User: What surface does this minibinder cover on its target, an AlpA family phage regulatory protein from Acinetobacter?

Target sequence: MDQVIDRNENVLTESIEEPEAHSTVHIKPFLLSYNTVCKLLDIERNALRNLMKRDNQFPTPLKMGTSRQAAVYFDREEIEAWYQGFKERCRGQNEKI

Starting binder sequence: SNPEFRREIRELIRESKEPLRDVKRELRRSKRETSNPELRRKYDALMDRADYYADKLDAALDDDPEKAIAELYRDYIEAFREVARALNQ

Predicted starting complex, target first:
């Protein structure tokens, strides 16, 4: 079973839907609730609201209706991209000091 | 089959279906608040879309689930945005 077939597919498989699978290795929901984002950032609900007001790069949520009780969700990839950008900004600032 | 991996996929599916249930709840609420038959049909069609993605998520376990989940991501998000726009029209 360790035949040429495995070798041939090896060259071609590197680009298929799993670029290091870094984003899919840790199975994650597609949409994150407001409370889930609070848990991920280890902050309270008011702190998340303040973060959204202060940081104009923070993702805009998807509100599921016009009522005040309507569910609020975030795109997971947008939250992850924001967090990576946040880490890079913190790293750059520290290195200048 | 890896039992830890299958458990993680089932949890992902369960968590990804929560927003679909929330959307259906809001669509039912919006439907009850209008007598416009065209708008009521639109809300029914959007509820059917939510069910479609719930079924696709359940089916992901029967194939290559990691690949199936990754392929669903963008379409799921775009469908969800369409529903959000309709609810906020």
């Amino acid at each position: 079973m360790d035949q040429v077939i495995d070798r041939n597919e090896n060259v071609l498989t590197e680009s298929i839907e799993e670029p290091e699978a870094h984003s899919t290795v840790h199975i994650k929901p597609f949409l994150l609730s407001y409370n889930t984002v609070c848990k991920l950032l280890d902050i309270e609900r008011n702190a998340l609201r303040n973060l959204m007001k202060r940081d104009n790069q923070f993702p805009t949520p998807l509100k599921m209706g016009t009522s005040r009780q309507a569910a609020v969700y975030f795109d997971r990839e947008e939250i992850e991209a924001w967090y990576q950008g946040f880490k890079e900004r913190c790293r750059g600032q520290n290195e200048k000091i | 089959s890896n039992p830890e991996f299958r458990r993680e996929i089932r949890e992902l599916i369960r968590e990804s279906k929560e927003p679909l249930r929330d959307v259906k709840r809001e669509l039912r609420r919006s439907k009850r608040e209008t007598s416009n038959p065209e708008l009521r049909r639109k809300y029914d069609a959007l509820m059917d879309r939510a069910d479609y993605y719930a079924d696709k998520l359940d089916a992901a376990l029967d194939d290559d689930p990691e690949k199936a989940i990754a392929e669903l991501y963008r379409d799921y998000i775009e469908a969800f945005r369409e529903v959000a726009r309709a609810l906020n029209q």

Model: It covers a largely hydrophobic stretch of the target from Ile27 to Leu31, a loop around Met64, the strand carrying Tyr73 and Asp75, and the charged helical residues Arg76, Glu77 and Glu78. The binder meets them with its first and third helices. Every structure and binding outcome discussed here is computed rather than measured.

User: Taking the starting binder as the baseline, what does p.Glu8Arg do?

Model: Predicted affinity is essentially unchanged. Glu8, in the binder's first helix, only grazes target Ile27, while arginine rests against it. That extra contact brings no clear benefit, so the baseline stays.

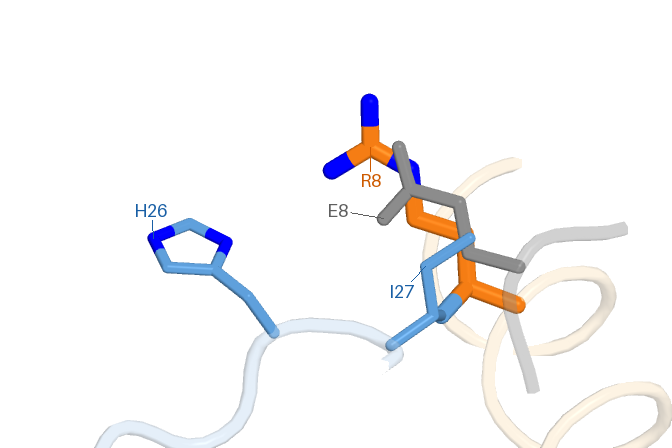
Binder substitution p.Glu8Arg beside target His26 and Ile27, with the old side chain gray, the new one orange and target residues blue. These views use one predicted model apiece and draw its polar contacts as dashes; the discussion ignores those that don't recur across predictions.

User: What about p.Arg29Gln/p.Tyr73Ser?

Model: This mutant is about level with the baseline by the score, and is not kept. Binder Arg29, in the first helix, brushes target Ser67, whereas glutamine finds no lasting partner. Binder Tyr73, in the third, lies against target Phe30, Arg76 and Glu77 and hydrogen-bonds to Asp75 and the Glu77 backbone. Serine retains only Phe30, which binder Leu72 stops touching. The contacts do not explain why these losses cost so little.

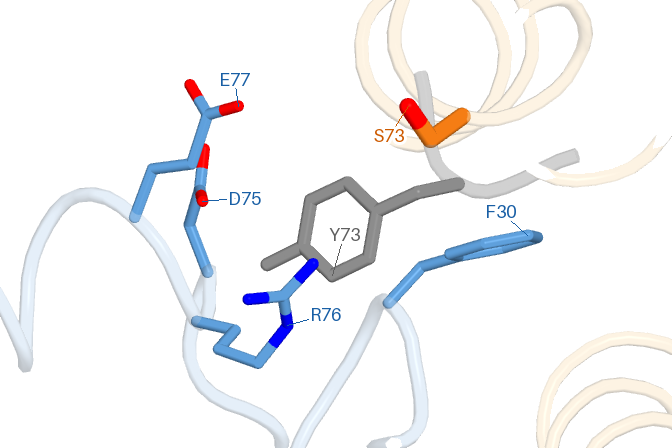
Binder p.Tyr73Ser with target Phe30, Asp75, Arg76 and Glu77.

User: How does p.Arg74Lys/p.Leu87Gln fare?

Model: It is less likely to bind, by the model, and has no reliable placement on the target. In the baseline's third helix, Arg74 forms salt bridges with target Asp75 and Glu77, and Leu87 sits against target Met64. Lysine keeps the charge but lacks arginine's broad bonding group, and glutamine puts a polar amide at a greasy contact. Either could be responsible.

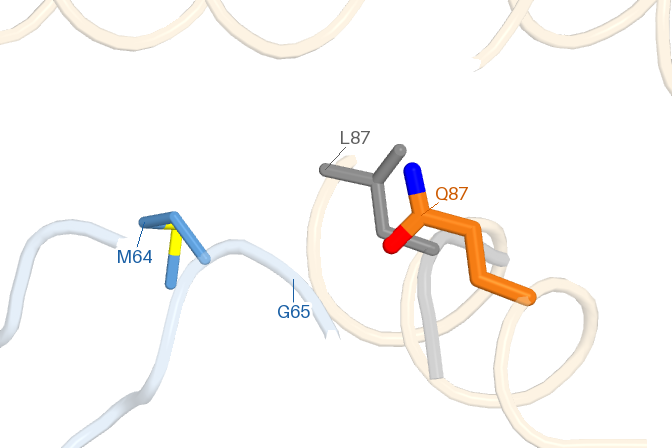
Binder p.Leu87Gln overlaid on the baseline pose, near target Met64 and Gly65.

User: And p.Leu72Met?

Model: The modelled interaction holds about steady. Both side chains reach target Phe30 from the third helix, which suggests that either of these similarly sized hydrophobic groups will serve. The baseline keeps leucine.

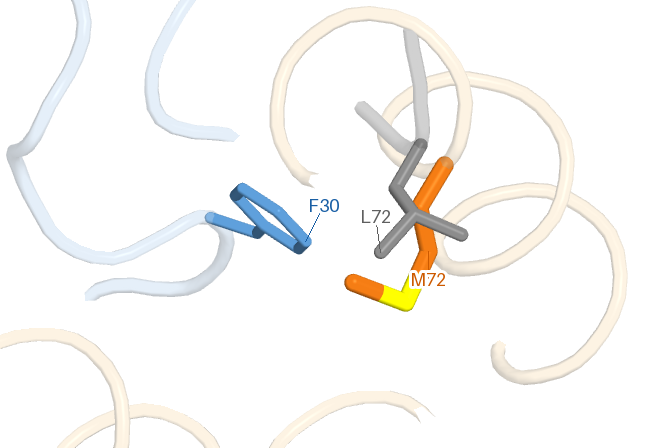
Binder p.Leu72Met next to target Phe30.

User: What happens with p.Tyr76Thr/p.Leu87Met?

Model: Predicted affinity decreases, and the model cannot settle on a complex. Binder Tyr76, in the third helix, spans target Phe30 and Leu31, a reach that short threonine probably cannot match. Methionine also changes the shape offered to target Met64 at binder position 87, so the two effects cannot be separated.

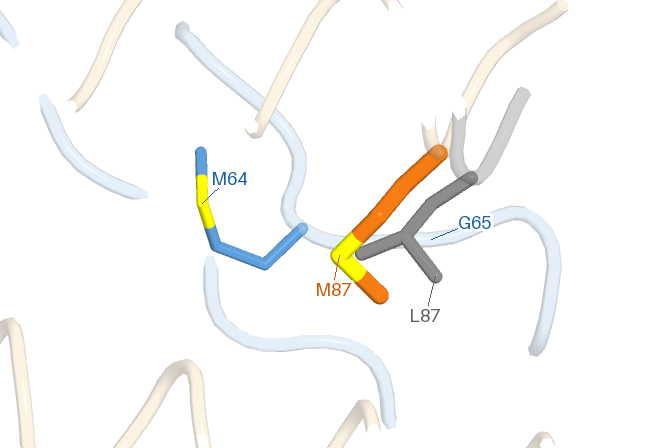
Binder p.Leu87Met with target Met64 and Gly65.

User: What does p.Ile77Val do?

Model: The modelled interaction gets stronger, and this mutant becomes the baseline. Ile77, in the binder's third helix, touches target Phe30, Leu31 and Asp75, while valine, a methyl group smaller, retains only Asp75. Less bulk may let the helix seat more comfortably, but the contacts alone do not explain the gain.

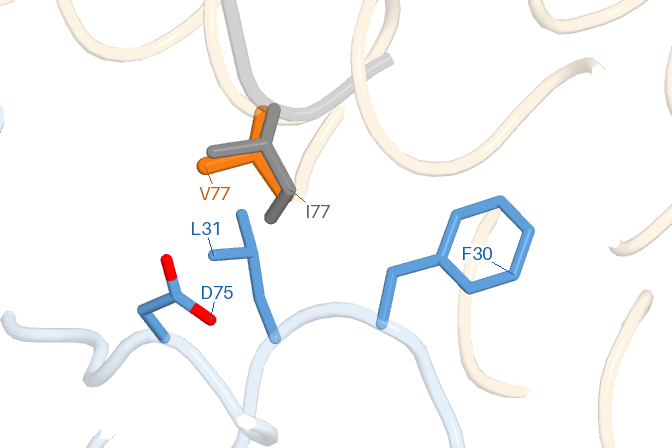
Binder p.Ile77Val among target Phe30, Leu31 and Asp75.

User: With Val77 in place, what about p.Tyr76Lys?

Model: It is far less likely to bind, by the model. The binder ring that covers target Phe30 and Leu31 gives way to a flexible, charged chain, and no credible pose remains. As the only substitution here, it points to the importance of Tyr76, probably because this hydrophobic patch needs broad cover and offers a charge no partner.

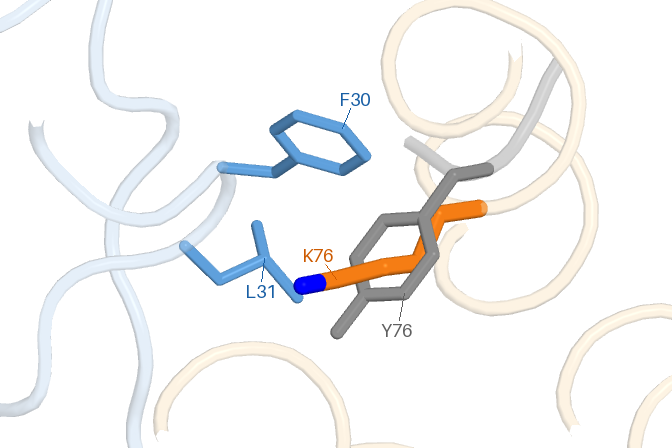
Binder p.Tyr76Lys overlaid on the baseline pose, beside target Phe30 and Leu31.

User: How about p.Leu12Trp?

Model: The mutant is inferior by the score. From the first helix, binder Leu12 nestles along target Ile27, Lys28, Pro29 and Phe30, but tryptophan keeps only Ile27 and Phe30. Binder Phe5 also loses target Ile27, and binder Leu57 loses target Phe30. The large ring seems to disturb the fit of its neighbours.

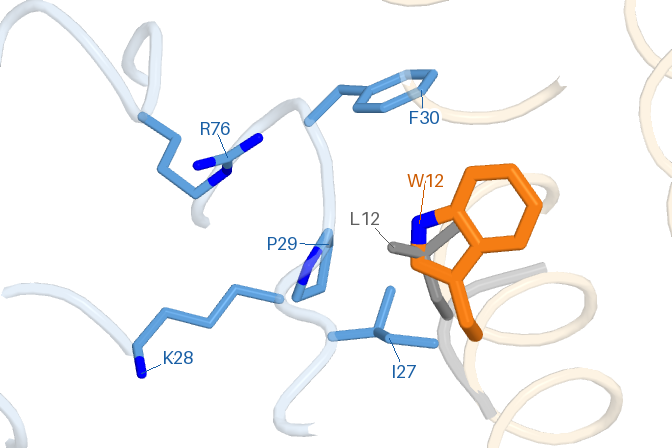
Binder p.Leu12Trp with target Ile27, Lys28, Pro29 and Phe30.

User: And p.Leu12Tyr/p.Tyr73Arg?

Model: Predicted affinity decreases sharply, with no dependable structure for the complex. Binder position 12 again receives an aromatic ring where leucine fits along target Ile27 to Phe30. At binder position 73, arginine replaces the tyrosine that touches target Phe30 and bonds to Asp75 and Glu77. Crowding at 12 would agree with the tryptophan result, though this pair does not isolate it.

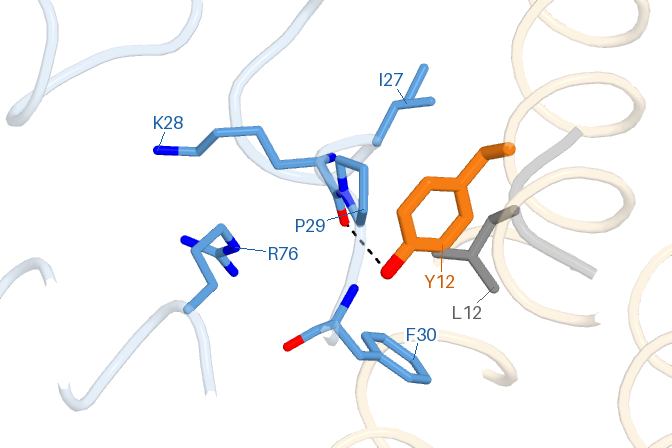
Binder p.Leu12Tyr with target Ile27, Lys28, Pro29 and Phe30.

User: What comes of p.Arg29His/p.Leu57Tyr?

Model: The modelled interaction gets much weaker, and the binder's position becomes uncertain. In this baseline, binder Arg29 hydrogen-bonds to target Ser67, and Leu57 reaches target Phe30 from the second helix. Histidine may be too short for that bond, tyrosine may crowd Phe30, or both may contribute.

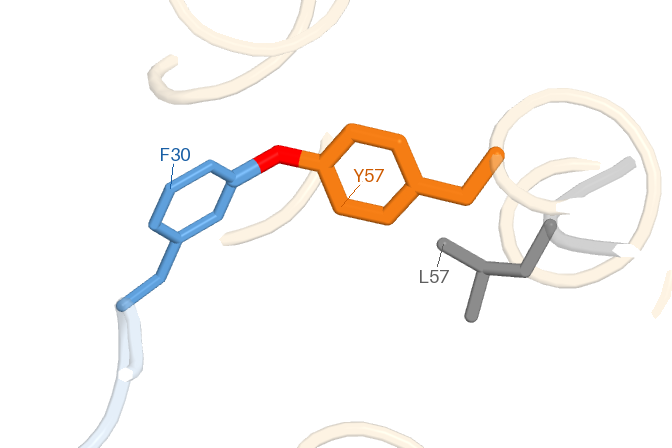
Binder p.Leu57Tyr near target Phe30.

User: What about p.Tyr73Arg/p.Tyr76Leu?

Model: By the model, this mutant is much less likely to bind, and no convincing arrangement emerges. It removes both binder tyrosines that flank target Phe30, one also bonding to Asp75 and Glu77, the other also covering Leu31. Leucine is hydrophobic but may not replace a broad ring at 76, although the arginine prevents a firm verdict.

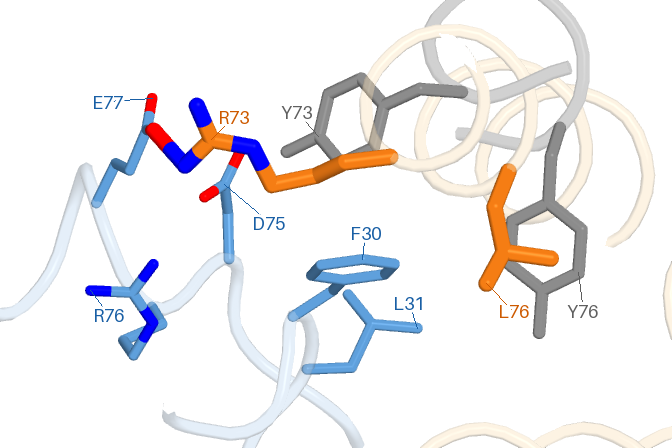
Binder p.Tyr73Arg/p.Tyr76Leu with target Phe30, Leu31, Asp75, Arg76 and Glu77.

User: How does p.Ser16Asn/p.Pro19Lys fare?

Model: Predicted affinity increases greatly, and both substitutions enter the baseline. In the first helix, binder Ser16 skims target Pro29 and Phe30, and asparagine skims only Phe30. Binder Pro19 contacts target Leu31 and Tyr73, and lysine keeps Tyr73.

Elsewhere, binder Val77 gains target Phe30, binder Phe80 gains target Tyr73, and binder Ala84 gains target Leu62. Binder Asp22 loses its contacts with target Ala71 and Tyr73, including the hydrogen bond to the latter. Proline strains a helix, so its removal may help the binder settle, but the pair shares the credit.

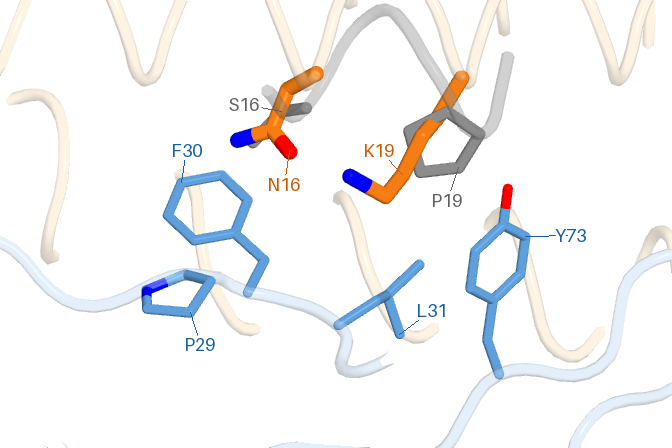
Binder p.Ser16Asn/p.Pro19Lys with target Pro29, Phe30, Leu31 and Tyr73.

User: From that baseline, what does p.Phe80Met/p.Arg81Ser do?

Model: It is far inferior by the score and yields no trustworthy pose. In the third helix, binder Phe80 fits among target Leu31, Met64 and Tyr73, while Arg81 touches Leu62 and forms salt bridges with Asp75 and Glu78. Methionine lacks the flat ring and serine lacks both charge and reach, so packing and charge pairing probably suffer together.

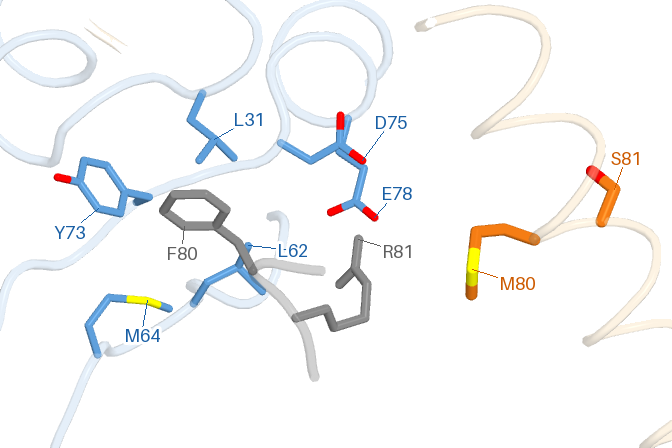
Binder p.Phe80Met/p.Arg81Ser overlaid on the baseline pose, with target Leu31, Leu62, Met64, Tyr73, Asp75 and Glu78.

User: And p.Leu12Gln/p.Leu87Tyr?

Model: The modelled interaction gets far weaker, leaving the docking unresolved. Binder Leu12 now rests on target Ile27 and Phe30, and binder Leu87 on target Met64 and Gly65. Glutamine brings polarity to the first site and tyrosine brings bulk to the second, and either might spoil a hydrophobic fit.

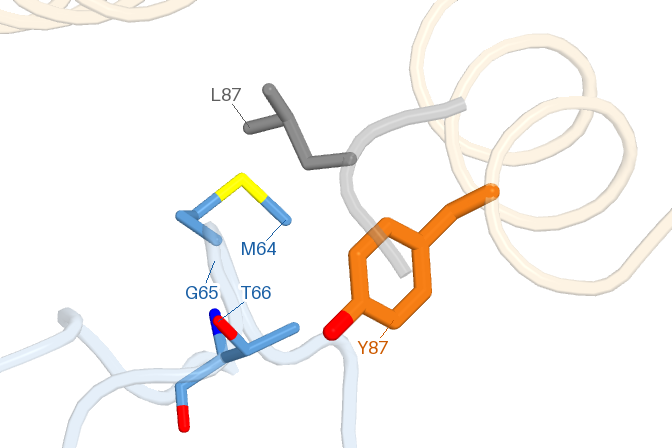
Binder p.Leu87Tyr overlaid on the baseline pose, near target Met64, Gly65 and Thr66.

User: What about p.Glu26Asp/p.Leu87Phe?

Model: Predicted affinity decreases steeply, again without a well-defined complex. Binder Glu26, in the first helix, has only a glancing contact with target Met64, so suspicion falls on the ring replacing Leu87 against Met64 and Gly65. However, aspartate is less favorable in helices, and no mutant so far changes position 87 alone.

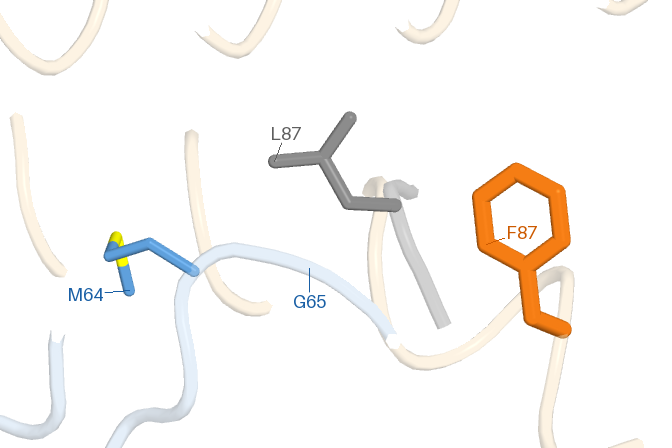
Binder p.Leu87Phe overlaid on the baseline pose, near target Met64 and Gly65.

User: How does p.Phe5Leu/p.Lys42Glu turn out?

Model: It is more likely to bind, by the model, and becomes the baseline. By this stage binder Phe5 has no persistent target contact, whereas leucine reaches target Val25 and Ile27 from the start of the first helix. Binder position 42, in the second helix, stays off the interface with either residue. The new hydrophobic contact is the more visible explanation, but the charge reversal could help indirectly.

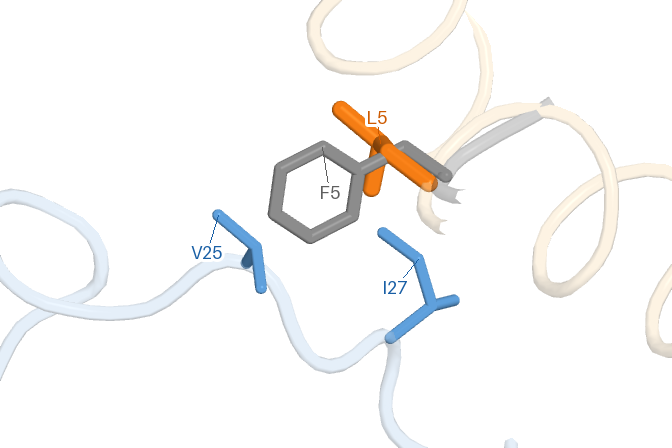
Binder p.Phe5Leu beside target Val25 and Ile27.

User: What does p.Asn2Phe/p.Tyr73Arg do?

Model: Predicted affinity hardly moves, and the baseline stands. Binder position 2, in a loop, makes no stable target contact either way. Arginine at binder position 73 still touches target Phe30 and Glu77, and trades tyrosine's hydrogen bonds for salt bridges to Asp75 and Glu77. It also approaches the positive target Arg76, which may cancel the benefit. This tolerance hints that the earlier Arg73 mutants suffer from their substitutions at 12 and 76, though their baseline is different.

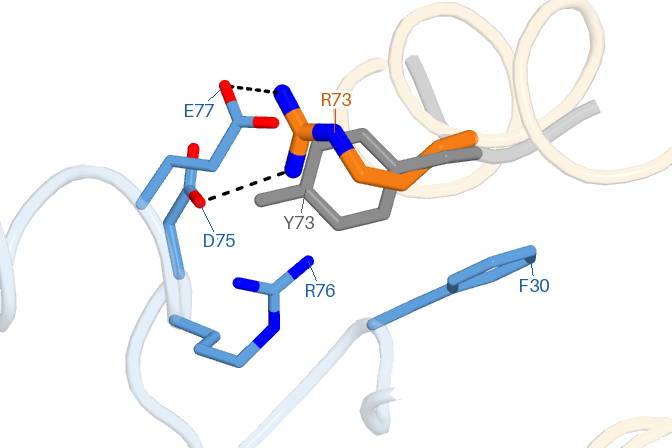
Binder p.Tyr73Arg with target Phe30, Asp75, Arg76 and Glu77.

User: What does p.Glu8Arg do on this baseline?

Model: The two are roughly tied by the score, so glutamate stays. Binder Glu8 now lies against target Ile27 and hydrogen-bonds to its backbone and to His26. Arginine keeps the packing without those bonds, suggesting that they add little overall.

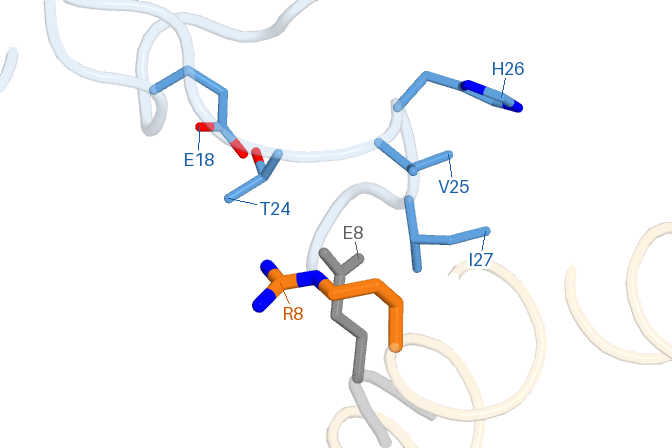
Binder p.Glu8Arg with target Val25, His26 and Ile27.

User: And p.Lys19Pro?

Model: The modelled interaction gets much weaker. Binder Lys19 here contacts target Leu31 and Tyr73, and proline keeps only Tyr73. Binder Leu12 gains target Lys28 and Pro29, and binder Asn16 bonds to the backbone of target Phe30. But binder Leu5 and Glu8 both let go of target Ile27, with Glu8 losing its backbone bond too.

Proline cannot donate a helical hydrogen bond and may shift the first helix. Since Asn16 is still present, this suggests that replacing proline accounts for much of the earlier pair's gain.

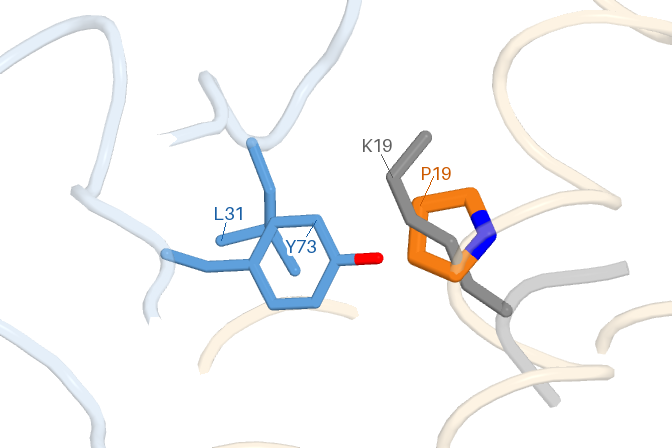
Binder p.Lys19Pro beside target Leu31 and Tyr73.

User: Which design comes out best overall?

Model: It is the baseline carrying p.Phe5Leu/p.Ser16Asn/p.Pro19Lys/p.Lys42Glu/p.Ile77Val. It is far superior to the starting binder by the score, and its interface is predicted with confidence.

Final binder sequence: SNPELRREIRELIRENKEKLRDVKRELRRSKRETSNPELRREYDALMDRADYYADKLDAALDDDPEKAIAELYRDYVEAFREVARALNQ

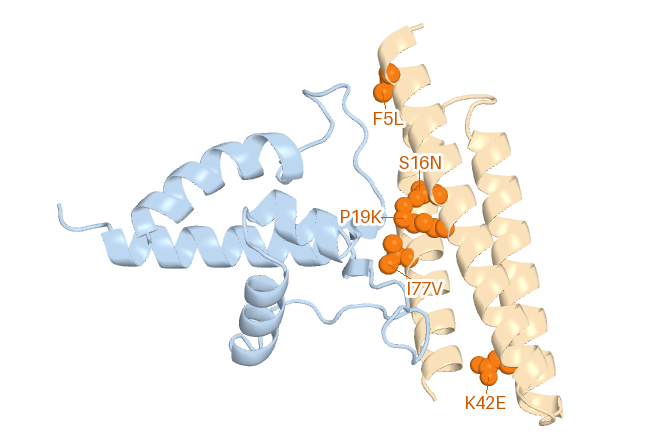
The whole final complex, with the target pale blue, the binder pale orange and side chains that differ from the start as orange spheres.

User: What does this target want from a binder?

Model: The predictions favor well-fitted hydrophobic cover of target Phe30 and Leu31, with aromatic Tyr76 and compact Val77 on the binder, supported by Ile69 and leucine or methionine at 72. Along the first helix, they favor binder Leu5, Ile9 and Leu12 against target Ile27, and lysine over proline at 19.

The preferred design also sets binder Phe80 and Leu87 against target Met64, and binder Arg74 and Arg81 against the acidic target residues Asp75, Glu77 and Glu78. The evidence for these four comes only from paired substitutions. Binder positions 8 and 73 appear more forgiving.

The predictions argue most directly against lysine at binder position 76, tryptophan at 12 and proline at 19. Less certainly, they discourage shrinking Tyr76, making position 12 polar, replacing Leu87 or giving up the arginines at 74 and 81.